The starting design was a helical minibinder of 64 residues, set against a two-component transcriptional regulator from Burkholderiaceae, or possibly one domain of it. All the complexes described here were modelled, and the binding outcomes were predicted from them rather than measured.

Target sequence: MIRVRLVDDEPAIVEVLGLALTENGLKVRIASNGVRALDPVAQWRPDVVLSDWMMPLMDGGALARTLKSAPELAAIPIFITSALHPAGNLPIDEFLQKPFGVSQLLRLIQRHTLRRAAASRCGRVNREGK

Starting binder: PPLEEIYADELKRLFDIGAKSEEALGEITDADLDILFMFLQSTKDGELHKGIAELMKAVIRYRN

A model of the two together, with the target as the first chain:
């Protein structure tokens, strides 16, 4: 079951999105800011982090840099949501410009977490020819 | 243009569906939920914002 760390301080957003993701078979844990989003990842490792950019204490850009700087966390995809496109190069895996749809988010999560299921499953190879 | 101007009729339609009956919630599609969520992100805390959130939760729970 795919684990999503949802980082956003808007109560209605986290409630609705948490419910929508859960009903689509994902596990969701919510953090109200970037500092709380880093709470014991060793106990619950997310498969993707979705974070708002503009947050008090630790914004989404700082959260992204922190995750990518730790070798054990750097592989976790991080998506940043914002009404404005950030200037410069953030070390993020996806940017979602607000407003965005639930369907769009679900497709992005699937792309980054479910992997291409065995894209080479039907590989055949080889020979014999010895 | 503001999202409200583009989708005002759709928002009204979706609230009218939600006011009809619990069974009418089944008429609300994934595309409709995307519209509602886009409005939720674009509205500030208040009656409309809370109403959108409640409608979305009702639809999502109904599908279960």
């Amino acid at each position: 079951m795919i684990r999503v760390r949802l980082v956003d301080d808007e109560p209605a957003i986290v409630e609705v999105l948490g419910l929508a993701l859960t009903e689509n078979g994902l596990k969701v844990r919510i953090a109200s800011n970037g500092v709380r989003a880093l709470d014991p990842v060793a106990q619950w490792r997310p498969d993707v982090v979705l974070s708002d950019w503009m947050m008090p204490l630790m914004d989404g850009g700082a959260l992204a840099r922190t995750l990518k700087s730790a070798p054990e966390l750097a592989a976790i995809p991080i998506f940043i949501t914002s009404a404005l496109h950030p200037a410069g190069n953030l070390p993020i895996d996806e940017f979602l410009q607000k407003p965005f749809g639930v369907s769009q988010l679900l497709r992005l999560i699937q792309r980054h977490t479910l992997r291409r299921a065995a894209a080479s499953r039907c590989g055949r190879v080889n020979r014999e020819g010895k | 243009p503001p999202l409200e101007e583009i989708y005002a009729d759709e928002l009204k339609r979706l609230f009218d569906i939600g006011a009809k009956s619990e069974e009418a919630l089944g008429e609300i599609t994934d595309a409709d939920l995307d519209i509602l969520f886009m409005f939720l992100q674009s509205t500030k805390d208040g009656e409309l914002h809370k109403g959108i959130a409640e409608l979305m939760k009702a639809v999502i729970r109904y599908r279960n």

Binder helix 3 lay across a target helix and the target loop running from K98 to G101. Its F37 sat among target I13, L17, F100, G101 and V102, with binder M38 and L40 alongside. Binder D34 hydrogen bonded to target V102 and S103, and binder Q41 to the backbone of target F100. Helix 4 followed the target helix from A12 to E23, with binder K57 forming a salt bridge to target E15. Each mutant was compared with the reference, meaning the best design up to that point.

The binder was first altered by E10D, which tightened its predicted grip. Neither glutamate nor the shorter aspartate made steady contact with the target from this position in helix 1, so the contacts did not explain the gain. This mutant became the reference.

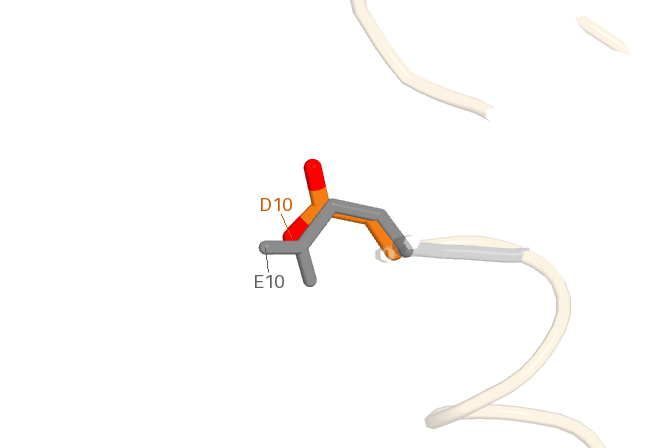
Binder E10D, with the old side chain gray and the new one orange; target residues, otherwise blue, are too distant to be drawn. These views use one predicted model apiece and draw its polar contacts as dashes; some don't hold up in repeat predictions, and the text doesn't count them.

Checked in silico, M38E+H49R looked like a large downgrade. Binder M38 had rested on target P99 and F100, whereas glutamate kept only P99. In helix 4, H49 had leaned on target A12, which arginine merely grazed, along with E10 and I13. A charge beside the nonpolar P99 and F100 was plausibly costly, but the blame could not be divided between the replacements.

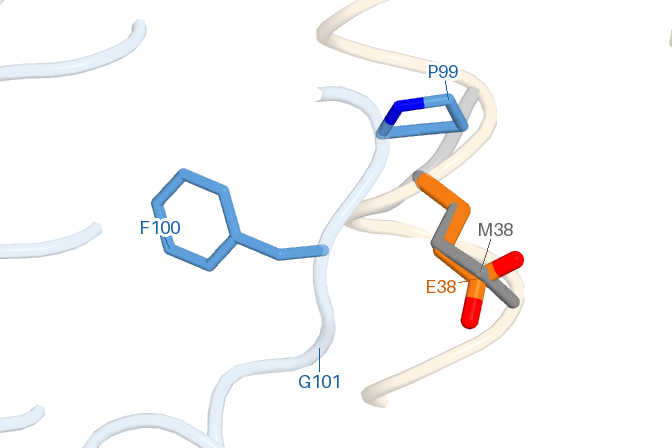
Binder M38E beside target P99, F100 and G101.

As for P1M+H49K, the binder ended up with weaker predicted binding. Position 1 had no lasting target contact as proline or methionine. Binder K49 kept the contact with target A12 and added a salt bridge to target E10. Exposed salt bridges often earn little because water competes for both charges, though either replacement could have caused the decline.

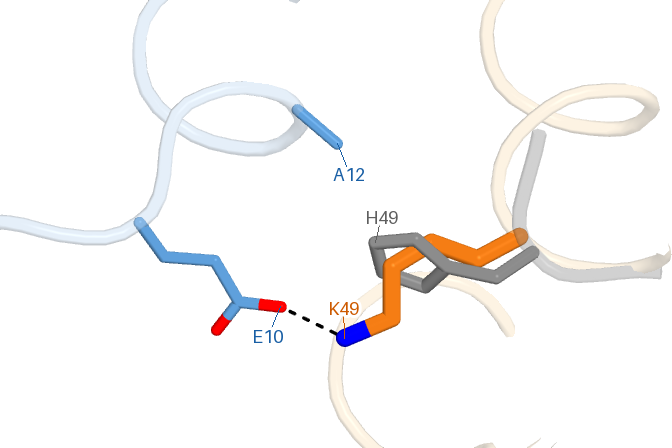
Binder H49K with target E10 and A12.

When I60T was made, predicted binding stayed about where it was, and the reference was kept. In helix 4, isoleucine had touched target L19, A20 and E23. The smaller threonine gave up A20, while binder R61 lost target L19 and binder N64 lost target E23. Apparently these contacts contributed little in that form.

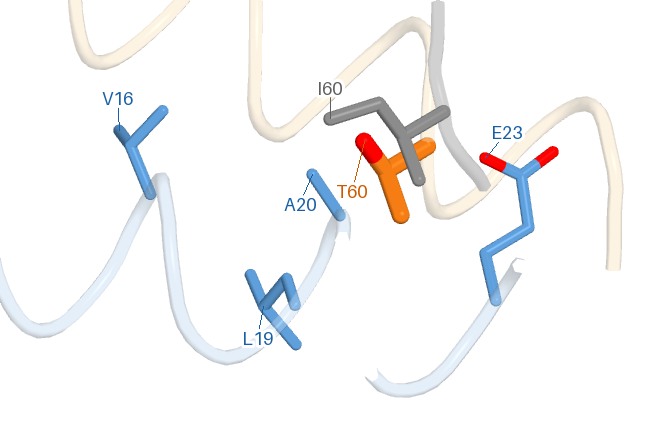
Binder I60T near target V16, L19, A20 and E23.

Q41M was unfavorable for predicted binding. Methionine still lay against target P99 and F100, and reached I13 and K98 as well, but it could not reproduce glutamine's hydrogen bond to the F100 backbone. The wider nonpolar contact seemed a poor trade, perhaps because a backbone group covered by a binder still needs a polar partner.

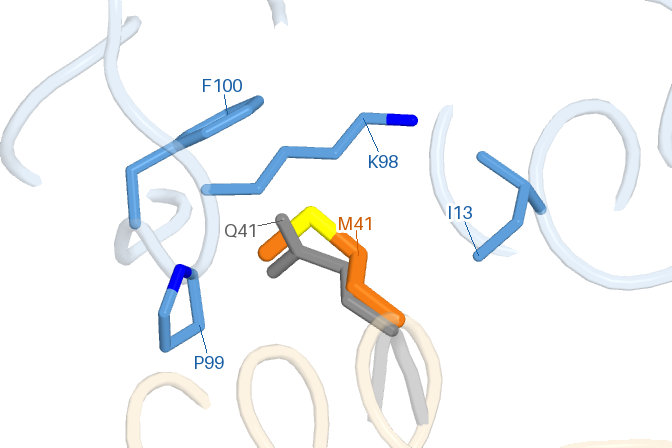
Binder Q41M among target I13, K98, P99 and F100.

Altering the binder by H49I loosened its modelled grip. Histidine had sat against target A12, and isoleucine only brushed it. Since this replacement came alone, it suggested that the flat ring fitted this spot better than a branched aliphatic side chain, despite the latter's greater hydrophobicity.

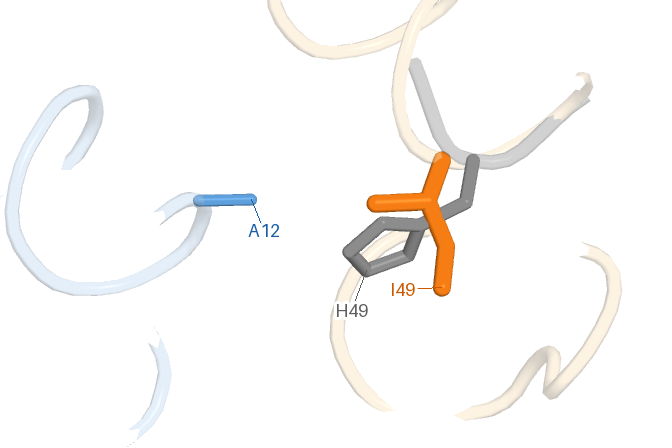
Binder H49I next to target A12.

In the computed comparison, D34N looked like a severe downgrade. Aspartate had hydrogen bonded to the backbone of target V102 and S103 and to the S103 side chain. Asparagine, though nearly the same size, lost those bonds, and binder F37, M38 and K57 each lost some packing. Target V102 and S103 begin a helix, where exposed backbone NH groups welcome a negative charge, so the carboxylate probably served as an anchoring cap.

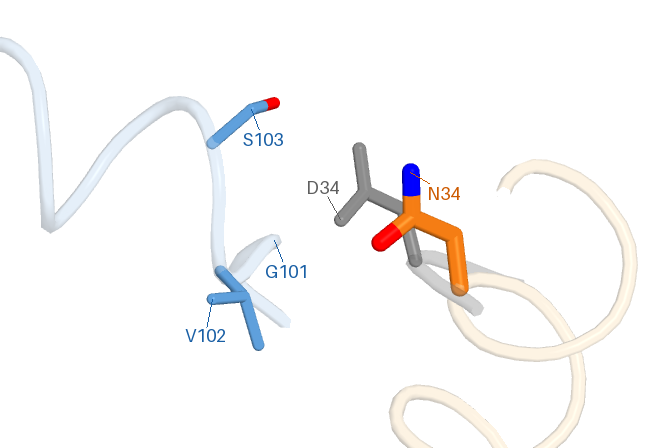
Binder D34N beside target G101, V102 and S103.

As for F37A, the binder was predicted to bind far worse. The reference's phenyl ring had nestled among target I13, V16, L17, F100, G101 and V102, while alanine scarcely reached F100 and V102. Removing the ring most likely left a hydrophobic hollow unfilled at the center of the interface.

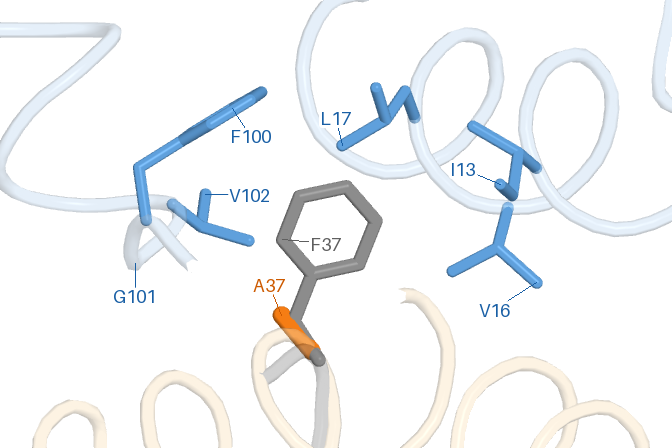
Binder F37A among target I13, V16, L17, F100, G101 and V102.

With L40G in the binder, predicted binding went down sharply. Leucine had covered target A12, I13 and V16, but glycine made only glancing contact with I13. Farther away, binder N64 lost its hydrogen bond to target E23. Lost nonpolar burial was a likely cause, and glycine's flexibility may also have destabilized helix 3.

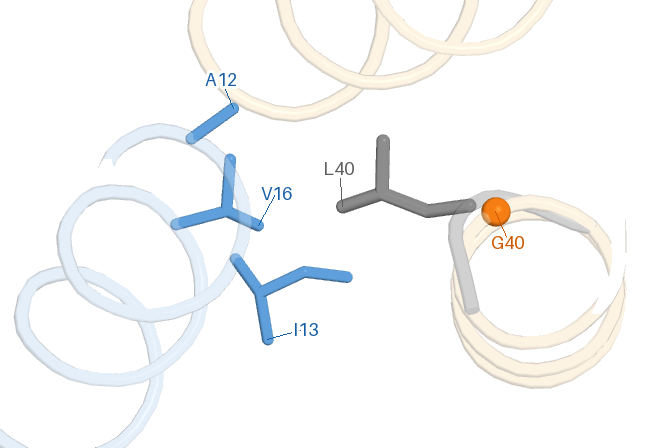
Binder L40G facing target A12, I13 and V16.

I60Y was favorable for predicted binding. Tyrosine met the same target residues as isoleucine, L19, A20 and E23, but its neighbors changed partners. Binder R63 gained packing and a salt bridge with target E23, while binder R61 and N64 lost their contacts. The broad ring may have covered this surface better or helped position R63, offering something neither isoleucine nor threonine had. The reference now carried E10D+I60Y.

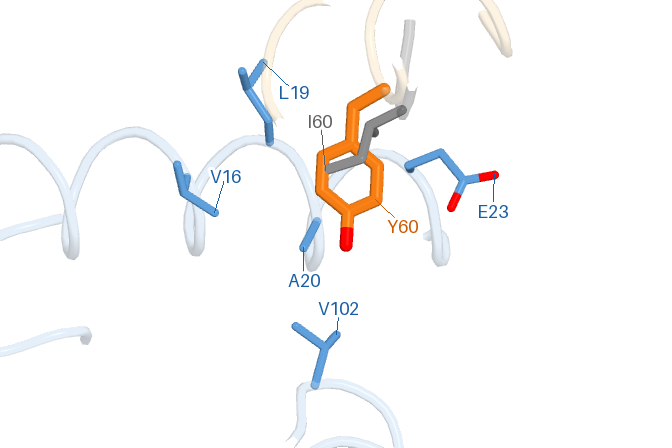
Binder I60Y with target V16, L19, A20, E23 and V102.

The binder was next altered by Q41R, and its predicted hold loosened greatly. Arginine formed salt bridges with target D8 and D52, yet it lost the hydrogen bond to the target F100 backbone and brought its positive charge close to target K98. Methionine had forfeited the same bond, which strengthened the case for its importance. Charge repulsion may have added to the penalty here.

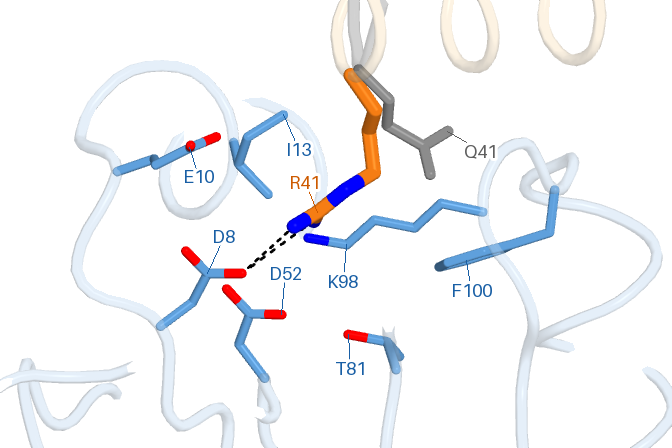
Binder Q41R amid target residues including D8, I13, D52, K98 and F100.

Evaluated in silico, F37E+H49Y looked like a major step down. Binder E37 retained only target L17 and V102 from the ring's former surroundings. Binder Y49 stayed on target A12 and added a hydrogen bond to target E10. Given the F37A result, a carboxylate in the hydrophobic hollow was the likelier culprit, although this pair did not isolate it.

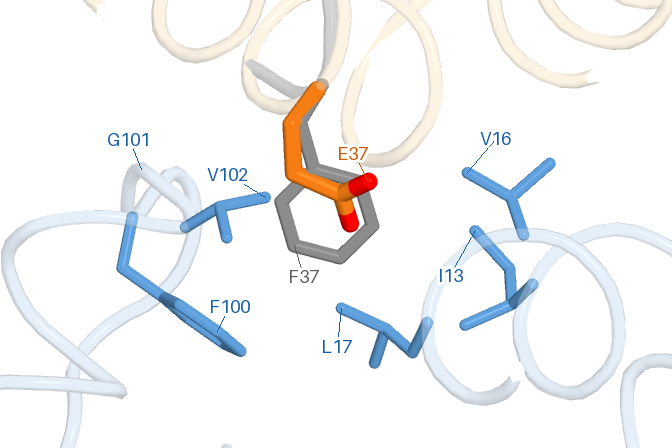
Binder F37E among target I13, V16, L17, F100, G101 and V102.

As for F39V+N64M, the binder ended up with better predicted binding. Position 39 in helix 3 had no stable target contact before or after. At the binder's C terminus, where N64 had been disengaged, methionine settled onto target L19, T22 and E23. Binder L3 and R61 regained packing, while L40, H49 and K57 lost some. The new terminal contact was an appealing explanation, but an indirect effect of V39 was also possible. Both replacements passed into the reference.

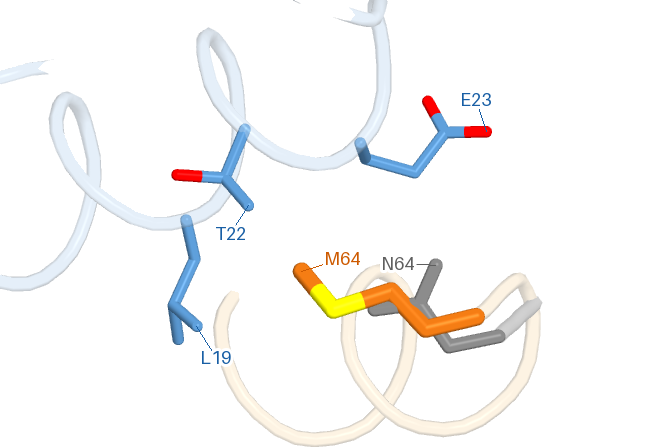
Binder N64M beside target L19, T22 and E23.

When R61S was introduced, computed binding essentially stayed put. Serine dropped the contact that arginine had made from helix 4 to target L19, while binder K57 recovered its packing against target E15. The arginine seemed dispensable, perhaps because binder K57, Y60 and M64 also covered L19. The reference was unchanged.

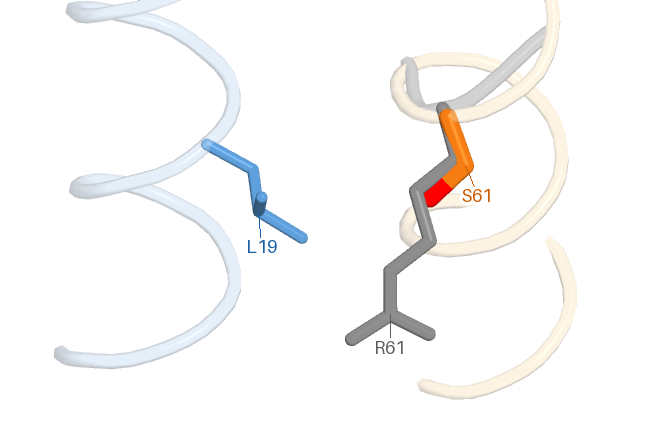
Binder R61S near target L19.

I35M+M64Q was about neutral for predicted binding and was not kept. Position 35 in helix 3 held no steady target contact either way. Binder Q64 touched target E23 but let go of L19 and T22, and binder R63 lost its salt bridge. Unless M35 compensated, those contacts were worth little, a reason for caution in crediting the earlier gain to M64 alone.

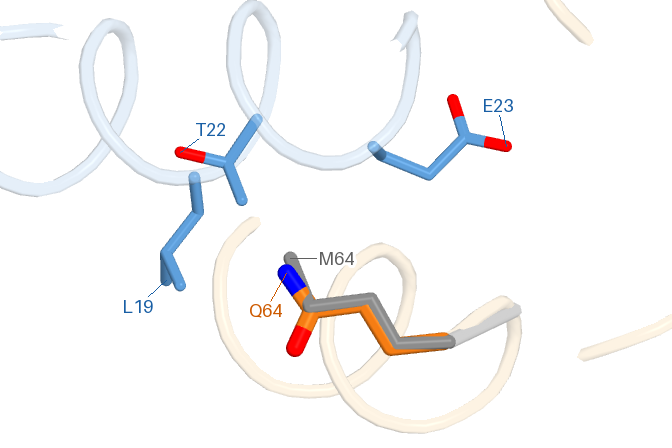
Binder M64Q beside target L19, T22 and E23.

Altering the binder by L40F left its predicted grip much as it was. Phenylalanine kept target I13 and V16 and added A12, but binder F37 lost touch with target I13 and G101, so gain and loss may have cancelled. Read alongside L40G, this suggested that the position needed nonpolar bulk and that leucine, which was retained, supplied enough.

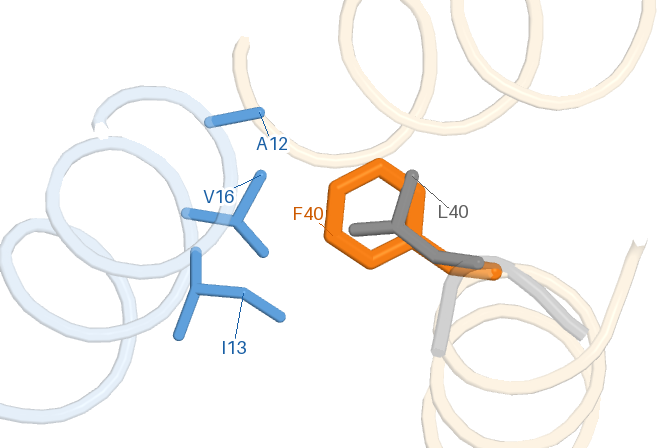
Binder L40F facing target A12, I13 and V16.

Checked computationally, A24S looked like a wash and was not carried forward. Neither alanine nor serine engaged the target from this site in binder helix 2, so the added hydroxyl presumably had nothing to offer the interface.

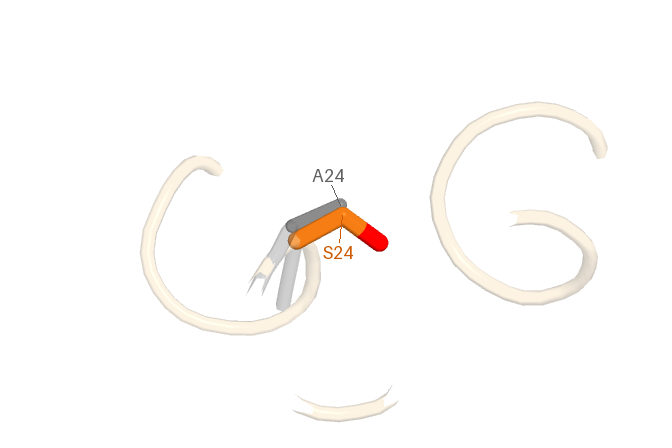
Binder A24S, with no target residue near enough to be drawn.

As for R61I, the binder was predicted to bind about as well as before, and arginine stayed. Isoleucine preserved the contact with target L19, and binder H49 returned to target A12. With arginine, serine and isoleucine performing alike, position 61 appeared to demand neither charge nor bulk.

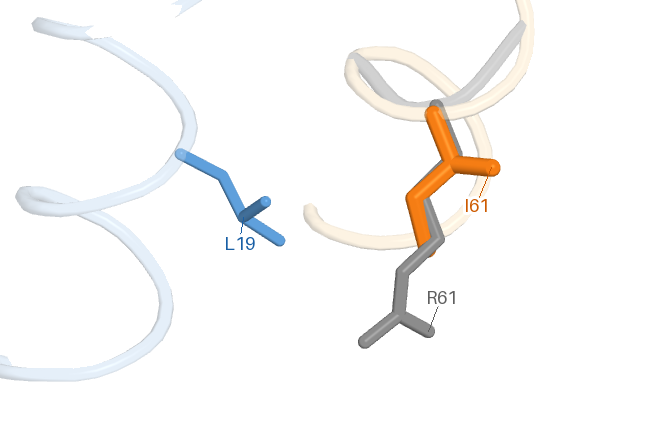
Binder R61I near target L19.

With K20A in the binder, expected binding held roughly steady, so the reference stood. This helix 1 position made no persistent target contact with either side chain, consistent with its charge mattering little to the interface.

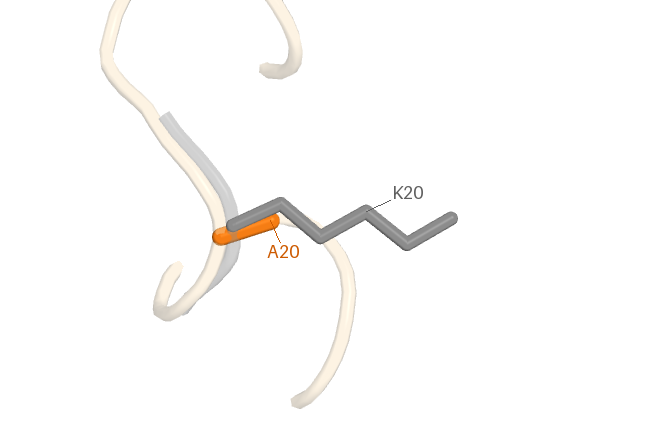
Binder K20A, with no target residue close enough to appear.

The best design overall carried E10D+F39V+I60Y+N64M. It was predicted to bind far better than the starting design, and its interface was modelled with confidence.

Final binder: PPLEEIYADDLKRLFDIGAKSEEALGEITDADLDILFMVLQSTKDGELHKGIAELMKAVYRYRM

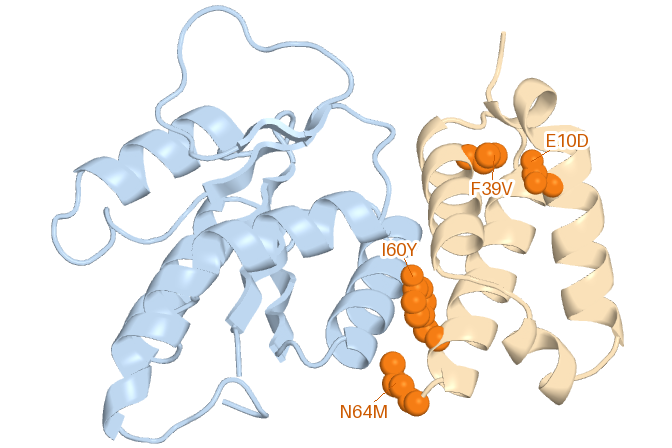
The whole final complex, with the target pale blue, the binder pale orange and the side chains that differ from the start as orange spheres.

Against this target, the predictions favored a binder anchored by helix 3. They called for aspartate at binder position 34 to meet the backbone of target V102 and S103, phenylalanine at 37 to fill the hollow around target I13, L17 and F100, a bulky nonpolar residue at 40 over target I13 and V16, and glutamine at 41 to hydrogen bond to the target F100 backbone. Methionine at binder position 38 also seemed worth keeping, although it was only replaced as part of a pair.

Along binder helix 4, the predictions preferred tyrosine at 60, against target L19, A20 and E23, and no mutant lacking histidine at 49 matched its reference. Binder position 61 was tolerant, methionine at 64 improved the prediction only in a pairing with V39, and the benefit of binder D10 remained unexplained. The changes to avoid were stripping the central nonpolar side chains, putting charges in their place, and giving up hydrogen bonds to the target backbone, even in exchange for more packing or new salt bridges.